Mutations in a minibinder designed against a Vibrionaceae SRPBCC family protein

The target is an SRPBCC family protein from Vibrionaceae, or possibly one domain of it. Its site spans helices, strands and loops, with hydrophobic side chains among polar and charged ones. All structures and outcomes described here are computed, and none has been measured.

Target sequence: MFEIEKIIKINAPKHRVFEALTSCREIPKYFPLKEVVSTWEVGSEVLYKGEVNGSPFTDHGTIETLEKPKFYSYRYWSDNHGTERTPENHLVISYSLSETPFGTELKLVQSNIRSEELYNLMETQVWDLLLGSLKRRFSR

Starting binder, 78 residues in four helices: MKLSTEEVREKHKEKIEELKEKVKEFGGIGYFVMAAIEVYKDQPDVSKEQLQEIFGLDEDNDFVDALMEFVEEEKEKQ

Predicted complex (target, then binder):
Amino acid sequence: MFEIEKIIKINAPKHRVFEALTSCREIPKYFPLKEVVSTWEVGSEVLYKGEVNGSPFTDHGTIETLEKPKFYSYRYWSDNHGTERTPENHLVISYSLSETPFGTELKLVQSNIRSEELYNLMETQVWDLLLGSLKRRFSR
Amino acid sequence: MKLSTEEVREKHKEKIEELKEKVKEFGGIGYFVMAAIEVYKDQPDVSKEQLQEIFGLDEDNDFVDALMEFVEEEKEKQ
Repeated sequence: MFEIEKIIKINAPKHRVFEALTSCREIPKYFPLKEVVSTWEVGSEVLYKGEVNGSPFTDHGTIETLEKPKFYSYRYWSDNHGTERTPENHLVISYSLSETPFGTELKLVQSNIRSEELYNLMETQVWDLLLGSLKRRFSR
Repeated sequence: MKLSTEEVREKHKEKIEELKEKVKEFGGIGYFVMAAIEVYKDQPDVSKEQLQEIFGLDEDNDFVDALMEFVEEEKEKQ
């Protein structure tokens, strides 16, 4: 089992960063998605929809925790995993926000990663790019 | 001259499909990111608009700018 932790600093108040992470309107402005669908209630789904070279996809998450404006986590499982949909086979993604003198510190954690290859790709490329895109929404 | 959007799609179609199987545990978002990196690294003369069209992104989405910046920064580390 592997775990990824990323920390970035964002020049914006914590409540603005939290909204960017939990808004169906805001997420498609920085993540590679066409649509996000959620009622934003603990225990409900969040759907992240997009396409790759003309082929649509939907990532299905279940919201685990929402502590506005400081913490958001969801569990994620995909049919592409080739595993049974059980708690042990879900990836867990969380965002922790804390105030700093110049804005917000965001800590991303992704846990329950079984594959070392998946860990290396997510850790070295995917998350850095995704978090960089999020940070760009607050740059001037 | 530069390849058209359709030519870029066709040139990378097989590689993107192969990548899908390799990274299937990422989910769609991870697959998107890896496919986009592959296309831009292999075809650095594509425009932002072409990438947005290939990957179905709106003009009001900053991902392609972030992608281009990420890939260029990775080149500087080599």

Each mutant is compared with the parent, the best design up to that point. Mutated residues belong to the binder, and the partners they contact belong to the target.

1. F32A with S47T is predicted to stabilize the complex. In helix 2, Phe32 lies against target Pro32, Val52 and Phe57, and alanine keeps Pro32 and Phe57 while giving up Val52. Loop position 47 has no persistent partner as serine or threonine. Binder Arg9 and Ile54 gain contacts with target Asn53, so removing the ring may let the surfaces settle together, although neither mutation is tested alone. Both carry forward into the new parent.

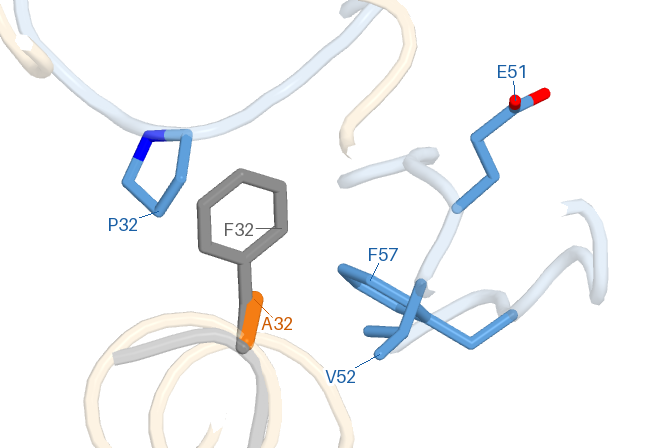
F32A, with the old side chain in gray, the new one in orange, and target Pro32, Glu51, Val52 and Phe57 in blue. Only one of the repeated predictions is pictured each time, with dashes for its possible hydrogen bonds; the text follows the consensus of the predictions, so the two can differ.

2. Combining E25N, M34W and A66W is predicted to destabilize the complex. Asn25 in helix 1 keeps the backbone hydrogen bond to His81, while Trp34 in helix 2 trades Gln125 and Val126 for Leu121. In helix 4, Ala66 meets only Ser133, whereas tryptophan also reaches Leu129, Gly132 and Arg136. Binder Phe63 loses target Leu129, suggesting that the added bulk displaces existing packing. The parent is retained.

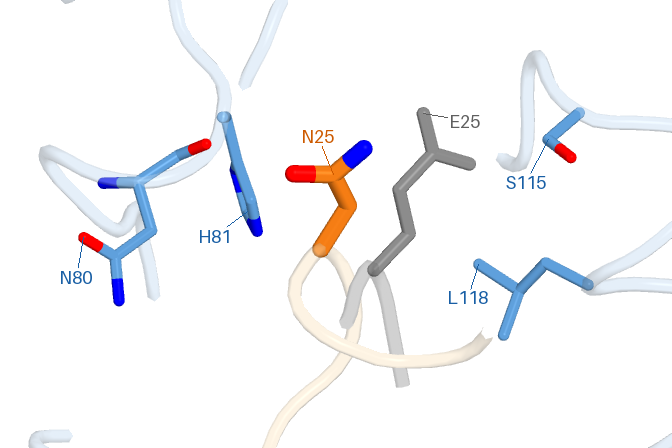
E25N near target Asn80, His81, Ser115 and Leu118.

3. The I16K, M34K and I54L mutant is expected to form a less stable complex and is set aside. Ile16 in helix 1 rests on Asn53, but lysine only grazes Val52. Leu54 in helix 3 keeps the backbone hydrogen bond to Asn53 without packing against it. Lys34 hydrogen-bonds to Gln125 and meets Leu121 but leaves Val126. Poorer coverage of Asn53 is one plausible cost.

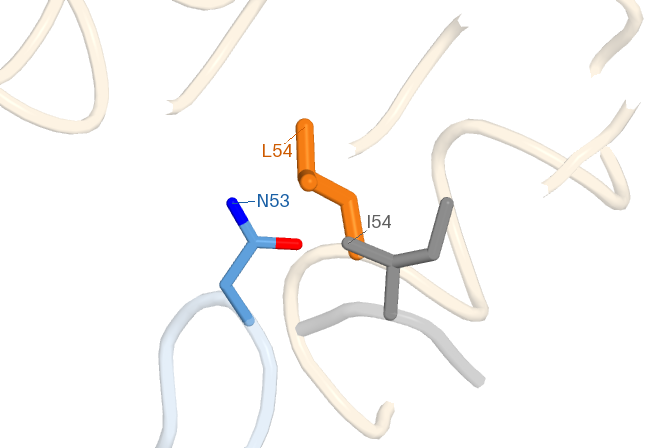
I54L beside target Asn53.

4. K20M together with A66L destabilizes the predicted complex. Position 20 in helix 1 only brushes Asn80 with either side chain. Leu66 adds Leu129 and Gly132 to its Ser133 contact, and binder Phe63 again loses target Leu129. Both larger residues tried at position 66 accompany this loss, which suggests that the space suits a small side chain. Neither mutation is kept.

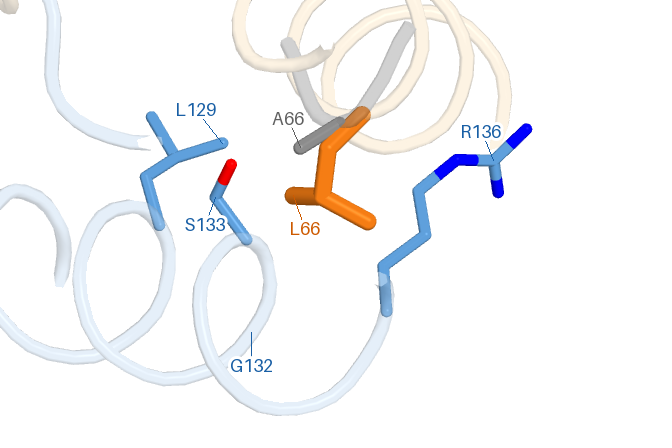
A66L with target Leu129, Gly132, Ser133 and Arg136.

5. With V23L, F26W and I54V, predicted stability is essentially unchanged, and the parent stands. In helix 1, Leu23 remains peripheral, while Trp26 keeps the backbone hydrogen bond to Tyr76 and contacts with Leu118 and Met122, exchanging Leu121 for Gln110 and Ile113. This hydrophobic patch apparently accepts a larger ring. Val54, β-branched like isoleucine, preserves both the packing and the backbone bond at Asn53.

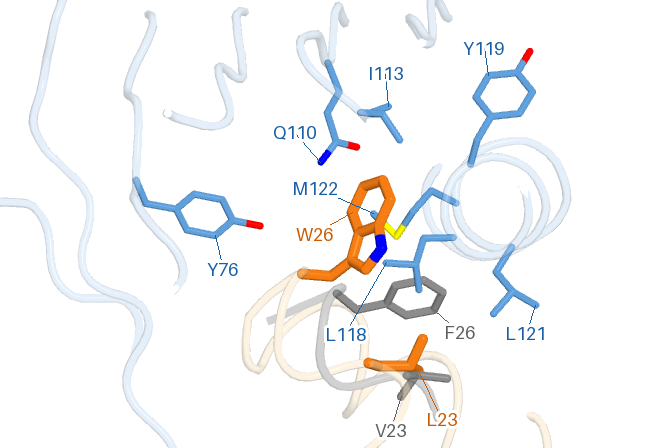
F26W and V23L among target residues including Tyr76, Gln110, Ile113, Leu118, Leu121 and Met122.

6. K24R and D65E leave the modelled complex about as stable as before and are not adopted. Arg24 in helix 1 lies against Asn80, as lysine does. In helix 4, the longer Glu65 forms a salt bridge with Arg136, which aspartate scarcely reaches. Such a pair may gain little if water competes for both charges.

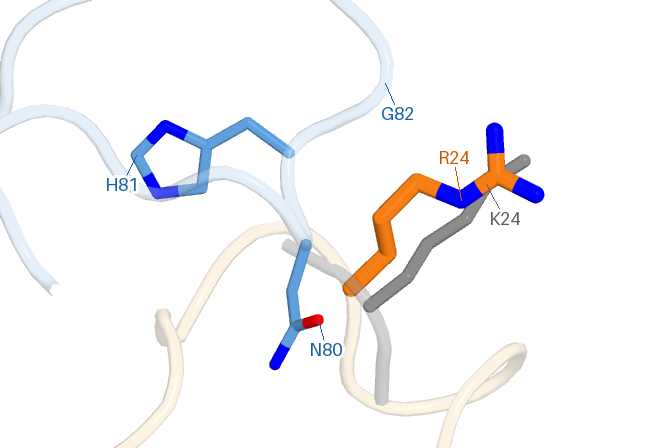
K24R near target Asn80, His81 and Gly82.

7. The combination of F26L, V33S and N61S is predicted to stabilize the complex. Leu26 keeps the backbone bond to Tyr76 and packing with Leu118 and Met122, releasing Leu121. In helix 2, Ser33 retains only Val126 from valine's contacts with Val126, Leu129 and Leu130. Loop residue Ser61 hydrogen-bonds to the backbone of Lys29, where asparagine bonds to those of Pro28 and Phe31. Binder Val23, Asp60 and Asp62 gain contacts with target Leu118, Lys29 and Arg136, respectively. Smaller side chains may allow a closer fit, but their contributions cannot be separated. All three enter the parent.

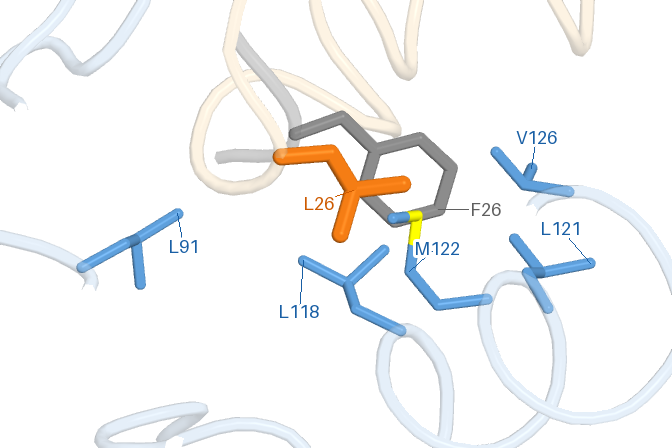
F26L with target Leu91, Leu118, Leu121, Met122 and Val126.

8. E25P with E38L has no appreciable effect on predicted stability. Pro25 preserves both the backbone hydrogen bond to His81 and the contact with Leu118, so the glutamate's charge seems unnecessary. Position 38 in helix 2 makes no lasting contact in either form. The parent is unchanged.

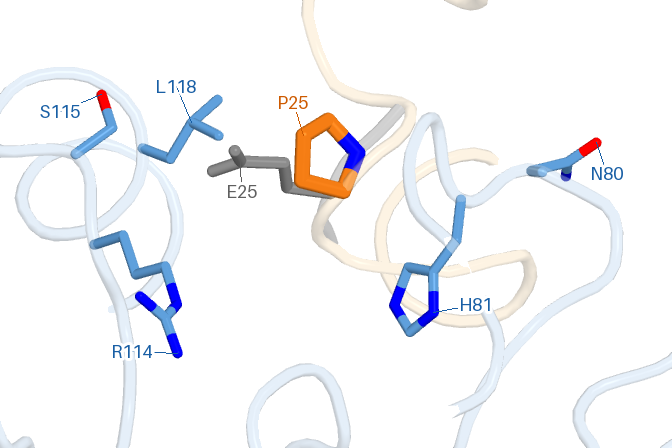
E25P near target Asn80, His81, Arg114, Ser115 and Leu118.

9. Pairing E25P with V64A is neutral in the prediction and is not carried forward. Proline again keeps His81 and Leu118, and position 64 in helix 4 stays off the interface. Binder Asp60 loses its salt bridges to target Lys29 and Arg137, while binder Asp58 gains target Pro28. Those bridges may contribute little or be compensated.

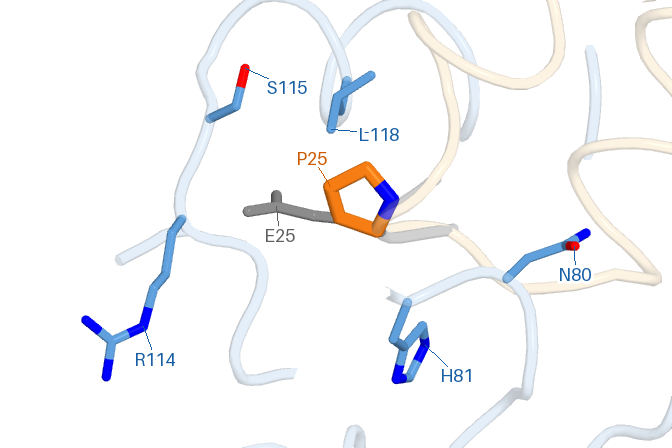
E25P beside target His81 and Leu118, with Asn80, Arg114 and Ser115.

10. K22E, E38L and E74Q are predicted neither to stabilize nor to destabilize the complex. Charge reversal at position 22 in helix 1 removes the salt bridge with Glu117. Leu38 still lacks a partner, and Gln74 in helix 4 only skims Thr124 and Gln125. The bridge appears dispensable, and the parent remains.

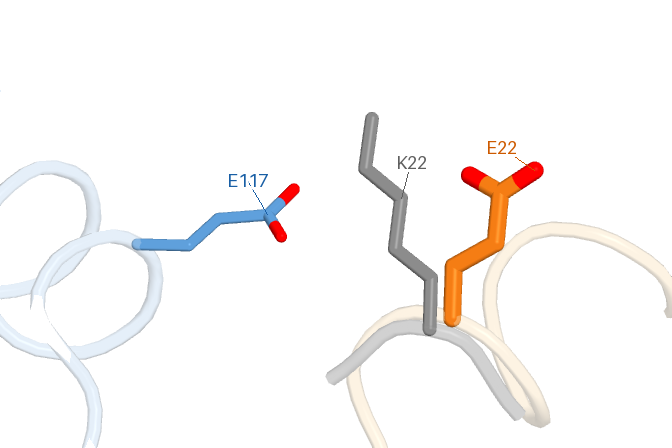
K22E and target Glu117.

11. The mutant bearing K22E, D45S and V64A matches the parent in predicted stability and does not replace it. Glu22 again gives up Glu117, now lightly touching Leu118. Loop position 45 and position 64 have no regular partners before or after. This supports the inference that the Glu117 bridge adds little.

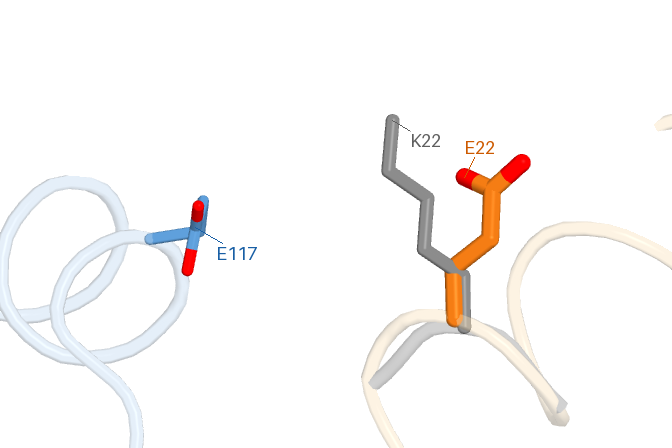
K22E shown with target Glu117.

12. S33T plus D60E makes little difference to computed stability. Threonine's extra methyl group accompanies renewed contact with Leu129 and Leu130, alongside Val126. In the loop, Glu60 keeps the Lys29 salt bridge and the backbone bond to Arg137 but loses the Arg137 salt bridge. The changes may offset each other or both be minor, and neither is kept.

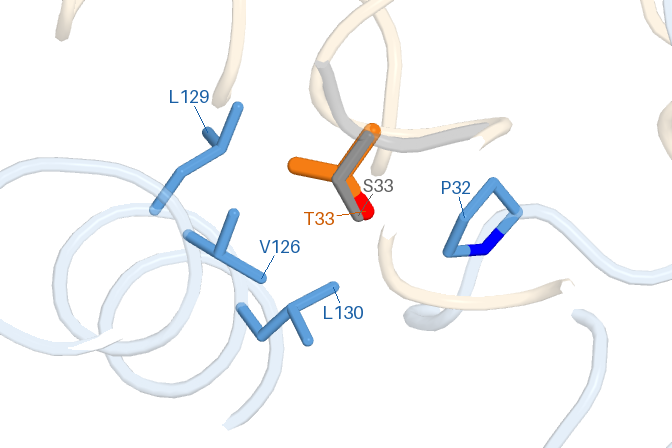
S33T with target Pro32, Val126, Leu129 and Leu130.

13. Introducing K24N, G28K and L67I is predicted to destabilize the complex. Asn24 exchanges lysine's packing against Asn80, His81 and Gly82 for a backbone bond with His81. In helix 2, Lys28 keeps glycine's backbone bond to Asp59, adds contacts with Phe57, Asp59 and Asn80, and forms a salt bridge with Asp79. Ile67 in helix 4 retains Leu129. Binder Val23 and Ser33 lose their hydrophobic partners, so a side chain at position 28 may push the surfaces apart, though the shorter residue 24 could also matter. The parent stands.

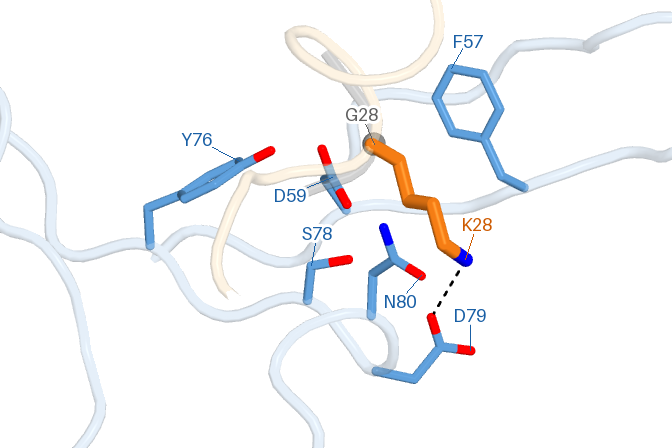
G28K among target Phe57, Asp59, Tyr76, Ser78, Asp79 and Asn80.

14. For M34E with D65Y, predicted stability stays near that of the parent, which is retained. Met34 lies against Leu121, Gln125 and Val126, all of which glutamate only brushes. Tyr65 contacts Arg136, as aspartate does. Unless tyrosine compensates, methionine's packing seems modest in value, so its loss need not explain mutants 2 and 3.

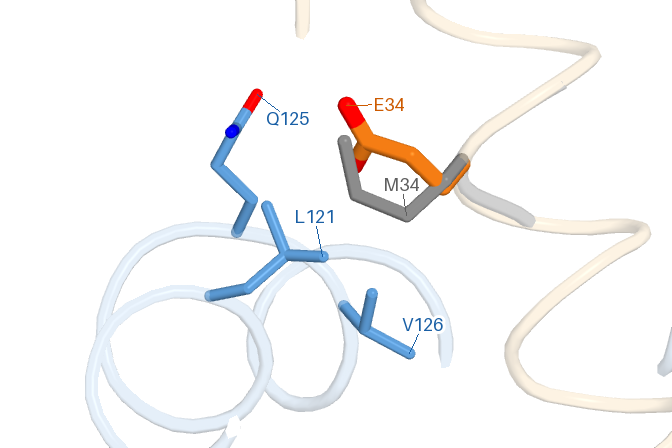
M34E near target Leu121, Gln125 and Val126.

15. V23Y and F55K together lower the predicted stability of the complex and are dropped. Tyr23 meets Leu121 where valine meets Leu118. In helix 3, Phe55 rests against Val52, whereas lysine only grazes Glu51 and Val52. Neighboring binder Ile54 loses both its backbone bond and its packing with target Asn53, suggesting that the phenyl ring helps seat this segment.

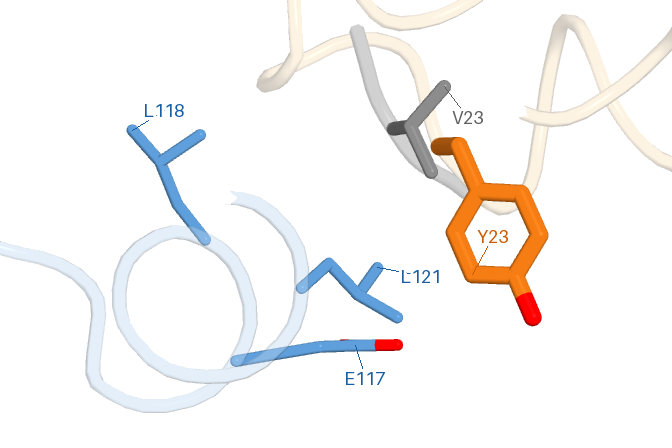
V23Y with target Glu117, Leu118 and Leu121.

16. The model predicts that K20A, F55I and F63M destabilize the complex. Ala20 gives up a marginal Asn80 contact. Ile55 loses Val52 and only skims Pro32 and Glu51. In helix 4, Met63 keeps Phe31, Pro32 and Leu129 but loses Tyr30. Binder Arg9 loses its hydrogen bond to target Asn53, and binder Ile54 its packing there. Hydrophobicity alone may be insufficient at position 55, although Met63 could share the cost. The parent is kept.

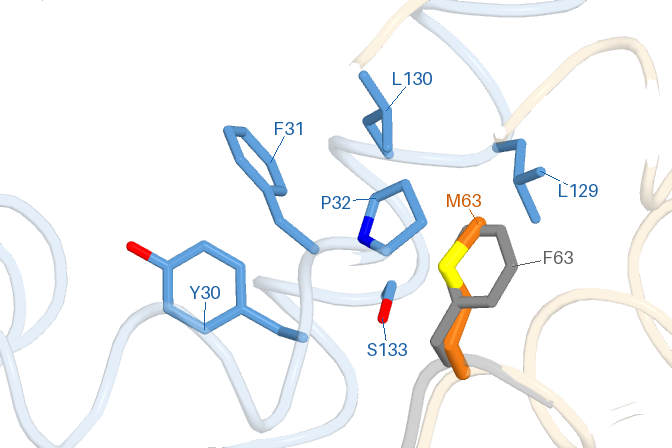
F63M among target Tyr30, Phe31, Pro32, Leu129, Leu130 and Ser133.

17. E25R with F55Y yields a less stable predicted complex and is not adopted. Arg25 retains Leu118 but loses the backbone bond to His81. Tyr55 still contacts Val52, yet binder Ile54 again loses its bond and packing with target Asn53. Every replacement of Phe55 accompanies weaker contact there, so even an added hydroxyl may disturb the fit, although none is tested alone.

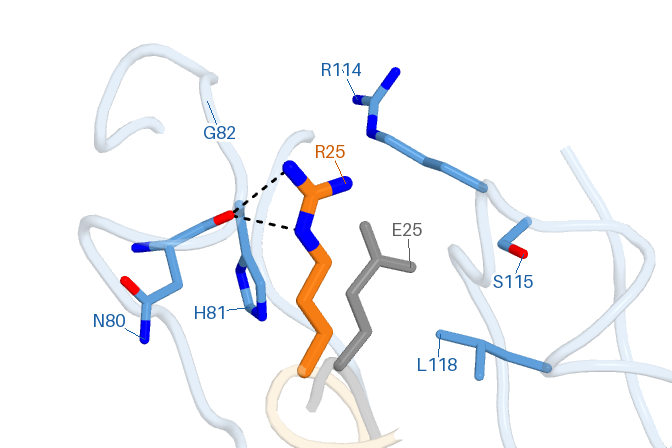
E25R near target Asn80, His81, Gly82, Arg114, Ser115 and Leu118.

18. E25D, D62N and F70M leave predicted stability about level. Asp25 loses the His81 bond while contacting Asn80 and Leu118, so losing that bond need not explain mutant 17. In helix 4, Asn62 keeps the backbone bond with Lys29 and replaces salt bridges to Arg137 and Arg140 with hydrogen bonds to Arg137 and the Ser133 backbone. Met70 holds Leu129 but releases Gln125 and Asp128. Neutral hydrogen bonds may substitute for charge here, and the parent stays.

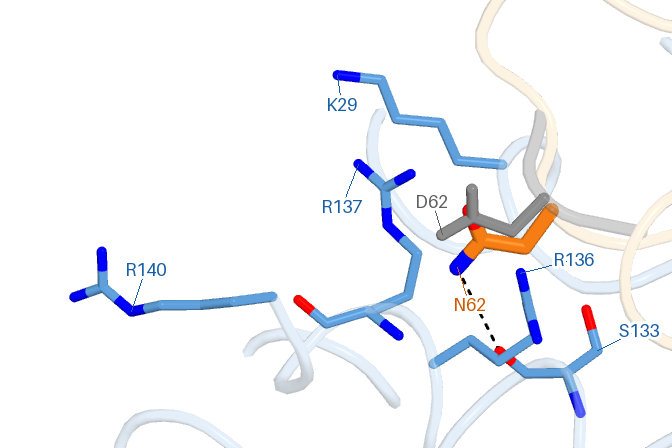
D62N with target Lys29, Ser133, Arg136, Arg137 and Arg140.

The best design overall is mutant 7, carrying F26L, F32A, V33S, S47T and N61S. It is predicted to form a more stable complex than the starting binder, with a confidently modelled interface.

Final sequence: MKLSTEEVREKHKEKIEELKEKVKELGGIGYASMAAIEVYKDQPDVTKEQLQEIFGLDEDSDFVDALMEFVEEEKEKQ

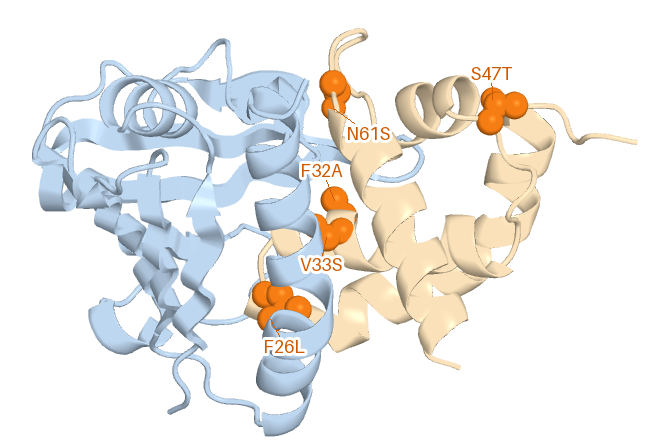
The final complex, with the target in pale blue, the binder in pale orange, and side chains that differ from the start as orange spheres.

The predictions favor a close fit over added bulk, though the evidence comes from combined mutations. Binder Leu26 covers target Leu118 and Met122, binder Ile29 covers target Pro32, Leu33, Tyr48 and Leu130, and binder Phe63, Leu67 and Phe70 meet target Leu129. Alongside these hydrophobic anchors, small residues are favored at binder positions 28, 32, 33, 61 and 66. Target Val52 and Asn53 appear best served by binder Phe55 and a β-branched residue at 54 whose backbone bonds to Asn53. Binder positions 24 and 62 suit a long basic side chain and a hydrogen-bonding one, respectively, while individual salt bridges seem to matter little. The predictions argue against replacing Phe55, enlarging Gly28 or Ala66, and adding contacts at the expense of neighboring packing.